Q: The target is an ATP-binding cassette domain-containing protein from Lactobacillus, possibly just one domain of it. Which part of its surface does this 65-residue minibinder cover?

Target: MFPIHYAKNDEPIFHNLNLDFLLQNKYILTGDSAAGKSTILNLIGGLLRNYQGEINLGNIRYDQISDHDLHQKISYLQQDPYIFSASLKWNLTLGKEISTQKINKVIKECGLEDLIATLPKGIDTVLDDQGKQLSGGQKQRIAFAREILRDTPIYLLDEATSALDKASSIQLERLILTKQDKTVIMVTHHLRNEIEQLANEVINLNKIKNTTSENI

Starting binder: MQLSNLELLRLKRRMDELQKAGKKAEAAAAQKRIGEQPSAAYITMLLNHFGTYEKVEEFIRAQEQ

Co-folded model of the target and the binder:
Amino acid sequence: MFPIHYAKNDEPIFHNLNLDFLLQNKYILTGDSAAGKSTILNLIGGLLRNYQGEINLGNIRYDQISDHDLHQKISYLQQDPYIFSASLKWNLTLGKEISTQKINKVIKECGLEDLIATLPKGIDTVLDDQGKQLSGGQKQRIAFAREILRDTPIYLLDEATSALDKASSIQLERLILTKQDKTVIMVTHHLRNEIEQLANEVINLNKIKNTTSENI
Amino acid sequence: MQLSNLELLRLKRRMDELQKAGKKAEAAAAQKRIGEQPSAAYITMLLNHFGTYEKVEEFIRAQEQ
């Protein structure tokens, strides 16, 4: 359970905002571009520290947990993922020992087979210049595969399939949203019926930004 | 051996420099050392978010104060 509270008294991204995200539940945040969707994900991801109020991971306040320990719980899939100047395999595993069976499964699930077929050394091909030769969609597929292999309890998705076509976006979003043991919070401007049906709750931030609540 | 977040960030930056210079063996050694670090995924997330090594370093220093 992740009760998250954010209040700010000088510049209004959020004023007296109270949100609870329950373990293993799937959430979709919607709203227009000014609604603060990415700001909520950045707060949950520990990337914004200049806030008033408190954010908790279970019963532990964010100011009582190290950045390392917090990040061991959170996979944050962003619109423009970072690609290391290293092999594709290293980009997927981040140097951890992971079985070939798990890697191959994720390659299939994330649709990386076609990319690998074009690479001269396959998965061992070095992606020079931080993957400059890759399309945005290929980078997004690599990021999905990487974070699925990390297998964290919490997934934050911030327009994480924006460079993919509709069918591919649905494929990857469904892959994450159907993981029964994971908490997922997804931000999207384009909520599709196929994806909406997989969420436990759809939260429209335009409708709740001025609501006052006291919890925790 | 476990590196601090700043040491790991600097090693990653050096790996990029070695790769650009065509020094494959040295880049591979840096890459292996990065992979042994428990914070590699955290440094990746910071680079995704902030976009530059300078901004990531600034963030890490503020957290370590």

A: Mostly loops, bearing target residues L47, Y82 and F84, with nearby helices contributing H68, H71 and W90. The binder's third helix lies across this surface, and its first two reach the stretch from Y82 to W90. All structures here are computed rather than measured, as is every verdict on whether a swap strengthens, weakens or maintains binding. Each mutant is compared with the parent, the best design so far.

Q: What does H49E do, in the binder's third helix?

A: It makes a poorer predicted binder. The histidine rests against target N42 and L47, while the mutant has no reliable placement. A negative charge may be unwelcome beside that leucine.

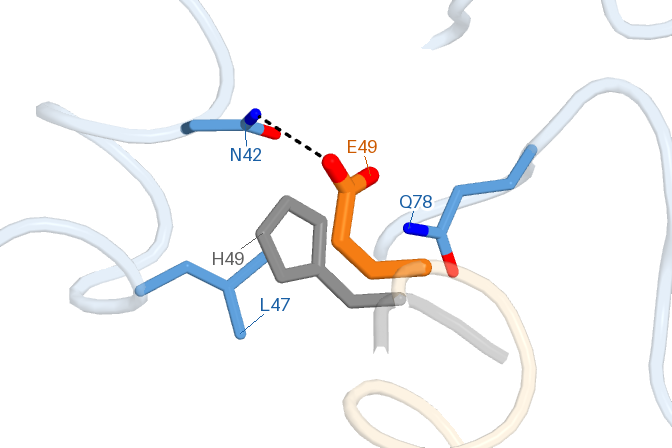
H49E near target N42, L47 and Q78, with the old side chain gray, the new one orange and target residues blue. Only one of the repeated predictions is pictured each time, with dashes for its possible hydrogen bonds; some don't hold up in repeat predictions, and the text doesn't count them.

Q: And D16F, in the first helix?

A: This mutant scores far below the parent. The aspartate hydrogen-bonds to target Q130, which a phenyl ring cannot do. With no dependable model of the mutant complex, though, the cause stays uncertain.

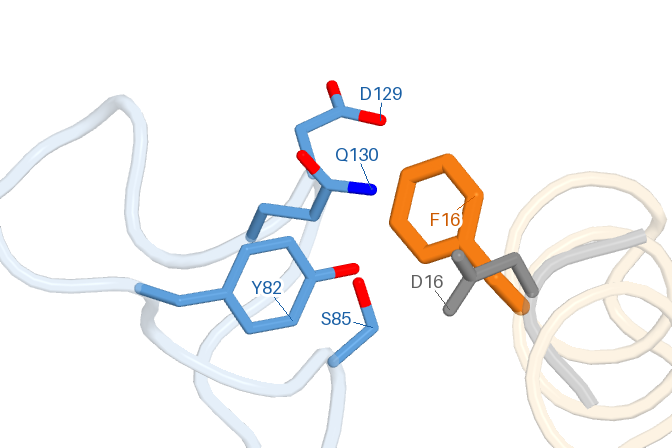
D16F overlaid on the parent's pose, with target Y82, S85, D129 and Q130.

Q: How do N48S and A62K fare together?

A: They give a far better predicted binder, which becomes the parent. In the third helix, serine keeps asparagine's contact with target P81 and its hydrogen bond to the Y82 backbone, but no longer packs against Y82. Position 62, in the fourth helix, has no lasting target contact either way.

Elsewhere, binder M15 gains target W90, D16 bonds to the S85 backbone and Q19 reaches V126, while binder K12 leaves Y82 and Q31 leaves A86. The smaller serine may let the binder settle differently, but neither swap is tested alone.

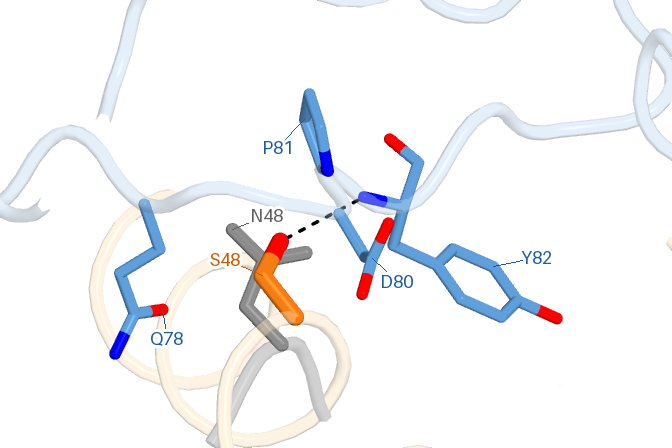
N48S beside target Q78, D80, P81 and Y82.

Q: What about D16E?

A: It scores far below the new parent and cannot be placed with confidence. Here the aspartate hydrogen-bonds to target Y82, Q130 and the S85 backbone. Glutamate keeps the charge but holds it one carbon farther out, which might disturb those bonds in this parent.

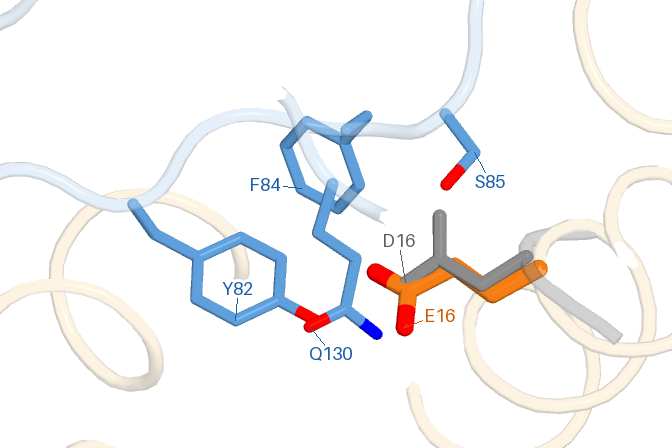
D16E superimposed on the parent's pose, with target Y82, F84, S85 and Q130.

Q: What happens with H49Q?

A: It scores level with the parent, which stays. The histidine now touches target L47 and Q78, bonding to Q78 through both side chain and backbone. Glutamine retains the L47 contact and a hydrogen bond to Q78, and binder Q63 gains one to target D67. Since glutamate fared worse in the starting design, a neutral polar group seems to suit this spot.

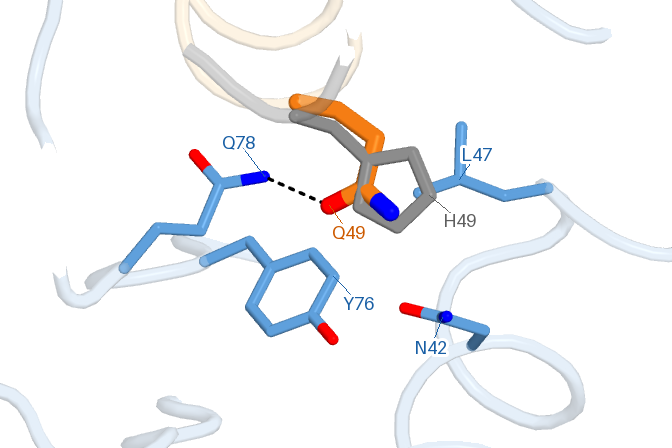
H49Q among target N42, L47, Y76 and Q78.

Q: And S48V?

A: Predicted binding is much poorer, with no trustworthy pose. Serine sits against target P81 and bonds to the Y82 backbone. Valine has no hydroxyl to offer, and its branch may crowd that loop.

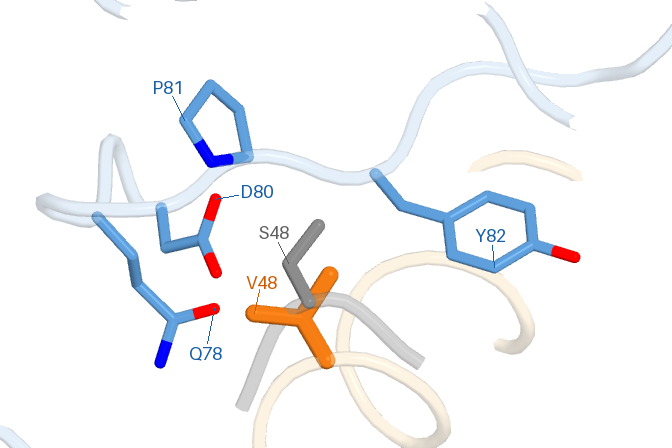
S48V next to target Q78, D80, P81 and Y82.

Q: What comes of S48F with F50Y?

A: The pair scores well below the parent, and its placement is uncertain. Phenylalanine replaces the small serine at target P81 and Y82, while tyrosine adds a hydroxyl to a third-helix ring that only grazes target L47. Given the valine result, position 48 is the likelier cause, though F50Y may contribute.

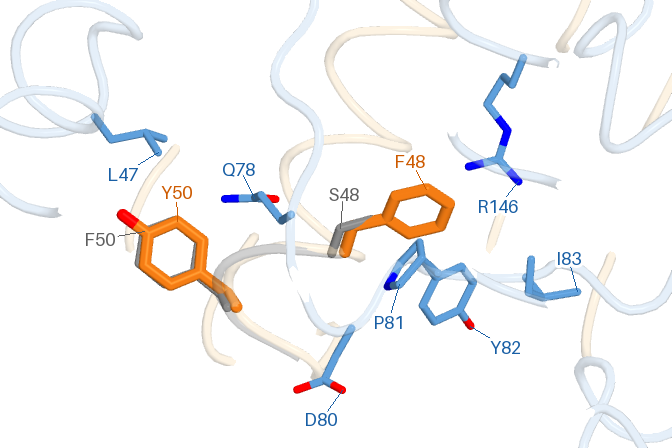
S48F and F50Y laid onto the parent's pose, with target L47, Q78, D80, P81, Y82, I83 and R146.

Q: Does K20E, in the first helix, change anything?

A: Its score is about the same, so it is not kept. Lysine only brushes target D129. Glutamate packs against S85 and D129 and hydrogen-bonds to S85, but brings its negative charge close to D129's. Binder D16 also loses target Q130, while Q63 bonds to D67. The gains and costs plausibly cancel.

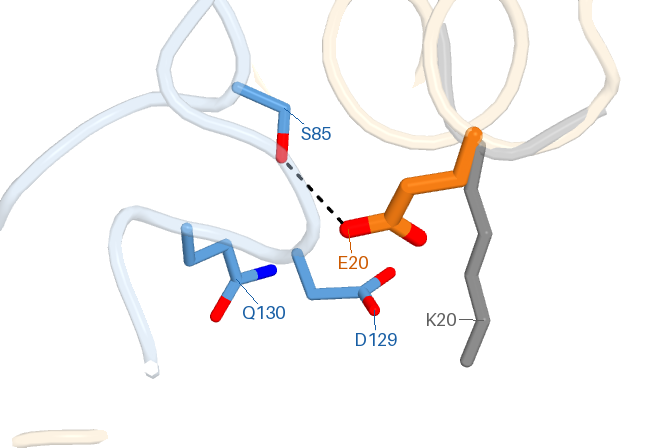
K20E near target S85, D129 and Q130.

Q: How about Q19N plus M45E?

A: That mutant is a far poorer predicted binder, without a convincing pose. In the parent, first-helix Q19 lies on target S85 and V126, and third-helix M45 nestles among target L47, H71 and Y76. Asparagine shortens the reach of one, and glutamate puts a charge in the other's largely nonpolar site. Burying that charge is probably costly, but the effects cannot be separated.

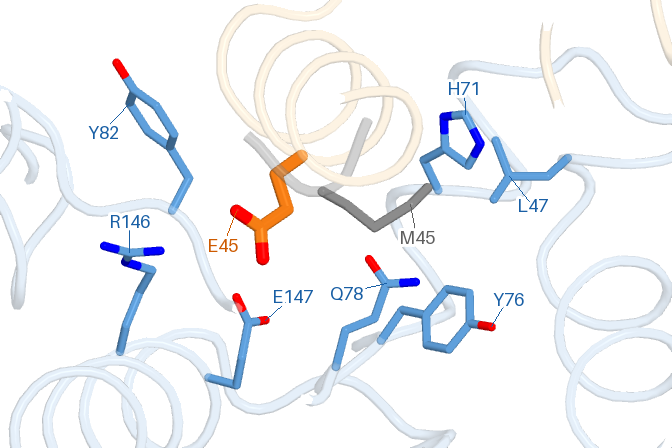
M45E with target L47, H71, Y76, Q78, Y82, R146 and E147.

Q: And Q31M with G35S, in the second helix?

A: Together they score below the parent. Methionine keeps glutamine's packing on target W90 and adds A86, but the backbone hydrogen bond to W90 disappears. Serine preserves glycine's backbone bond to target K96 and also touches G95. The extra packing brings no benefit, and the contacts do not reveal which swap hurts.

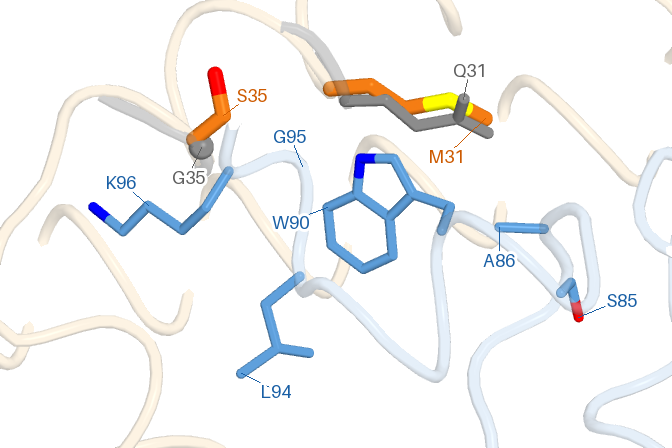
Q31M and G35S alongside target S85, A86, W90, L94, G95 and K96.

Q: What do Y42W and L47K do in the third helix?

A: They make a much poorer predicted binder. Tryptophan covers target D67 and H71, as tyrosine does. Binder L47 packs on target Y82 and F84, whereas lysine keeps only Y82. Binder T44 trades target R146 for Y82, M45 loses H71, and D16 loses Q130. Replacing a leucine on aromatic rings with a charged residue is a plausible cause, although the bulkier tryptophan could share the blame.

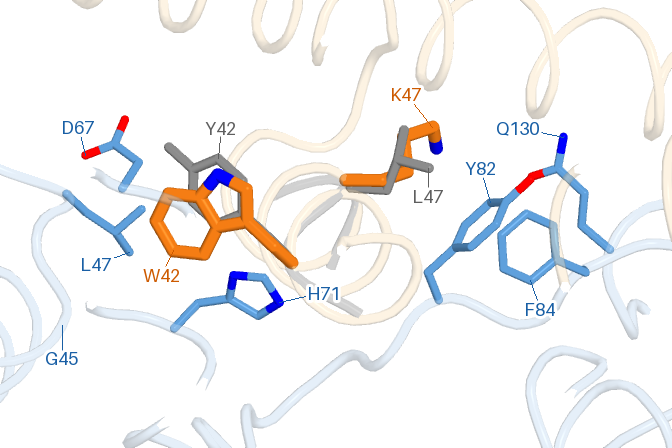
Y42W and L47K with target G45, L47, D67, H71, Y82, F84 and Q130.

Q: What about P38E, in the loop before the third helix?

A: It scores above the parent and takes its place. Both proline and glutamate lean on target H68 and make a backbone hydrogen bond to Q72, so the contacts leave the gain unexplained. A freer backbone, or an acid near the histidine, might help.

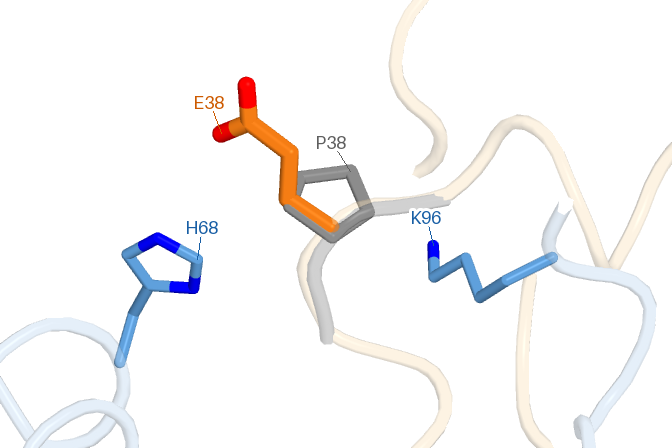
P38E near target H68 and K96.

Q: And H49W?

A: This one falls far below the parent in score. Tryptophan packs against target N42, L47 and Q78 but forfeits histidine's hydrogen bonds to Q78. Because glutamine keeps a bond there and holds its score, polar pairing appears to matter more than a larger ring.

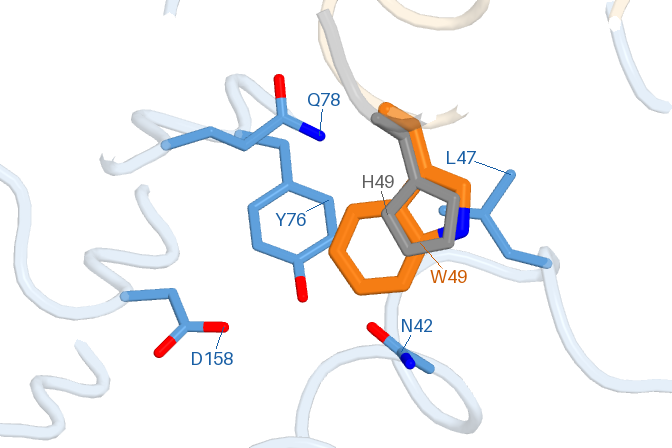
H49W among target N42, L47, Y76, Q78 and D158.

Q: How does K12F fare, in the first helix?

A: It is a better predicted binder and becomes the parent. Lysine packs on target F84, while phenylalanine reaches both F84 and W90. Binder D16 and Y53 lose their hydrogen bonds to target Y82, but the added aromatic packing apparently outweighs that.

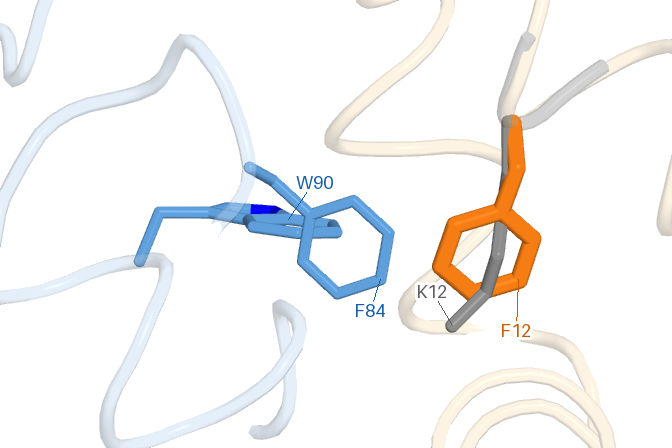
K12F with target F84 and W90.

Q: What does D16K do?

A: The score is essentially unchanged, and the parent stays. Aspartate's bond to the target's S85 backbone gives way to a lysine that merely skims Y82 and Q130. Binder F12 loses W90, and Q63 meets target R49. Neither size nor charge alone explains why lysine is tolerated when phenylalanine and glutamate are not. The parents differ, so position 16 may matter less once F12 is present.

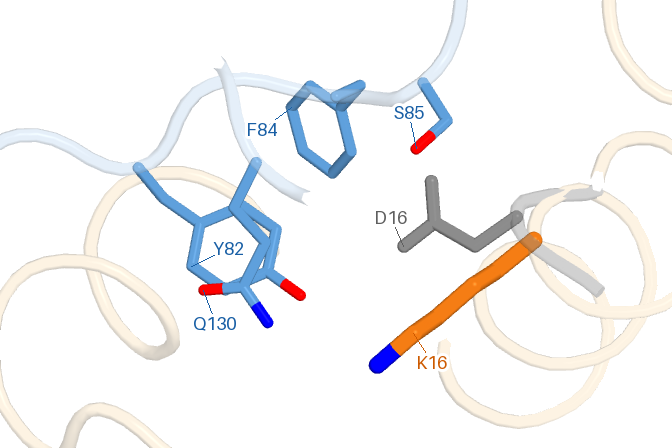
D16K beside target Y82, F84, S85 and Q130.

Q: Which design is best overall?

A: The one carrying K12F, P38E, N48S and A62K, a far better predicted binder than the start, with a confidently modelled interface.

Final binder: MQLSNLELLRLFRRMDELQKAGKKAEAAAAQKRIGEQESAAYITMLLSHFGTYEKVEEFIRKQEQ

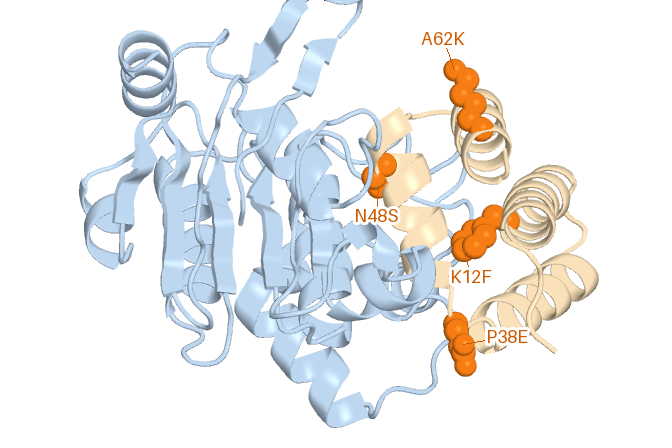
The final complex, with the target pale blue, the binder pale orange and side chains that differ from the start as orange spheres.

Q: So what does this target want from a binder?

A: The predictions favor nonpolar cover for target F84 and W90, supplied by binder F12, M15 and I34. Along the third helix, binder Y42 lies on target D67 and H71, M45 on L47, H71 and Y76, and the binder's own L47 on Y82 and F84.

They also favor a small polar serine at binder position 48, bonding to the target's Y82 backbone, and histidine or glutamine at 49, bonding to target Q78. Glutamate is preferred over proline at 38, and in the final model it hydrogen-bonds to target H68. Aspartate is a safe choice at 16, with lysine comparable alongside F12.

The predictions argue against larger nonpolar residues at 48, glutamate or tryptophan at 49, and glutamate or phenylalanine at 16. Charges at binder positions 45 and 47 also look risky, though that evidence comes only from paired swaps.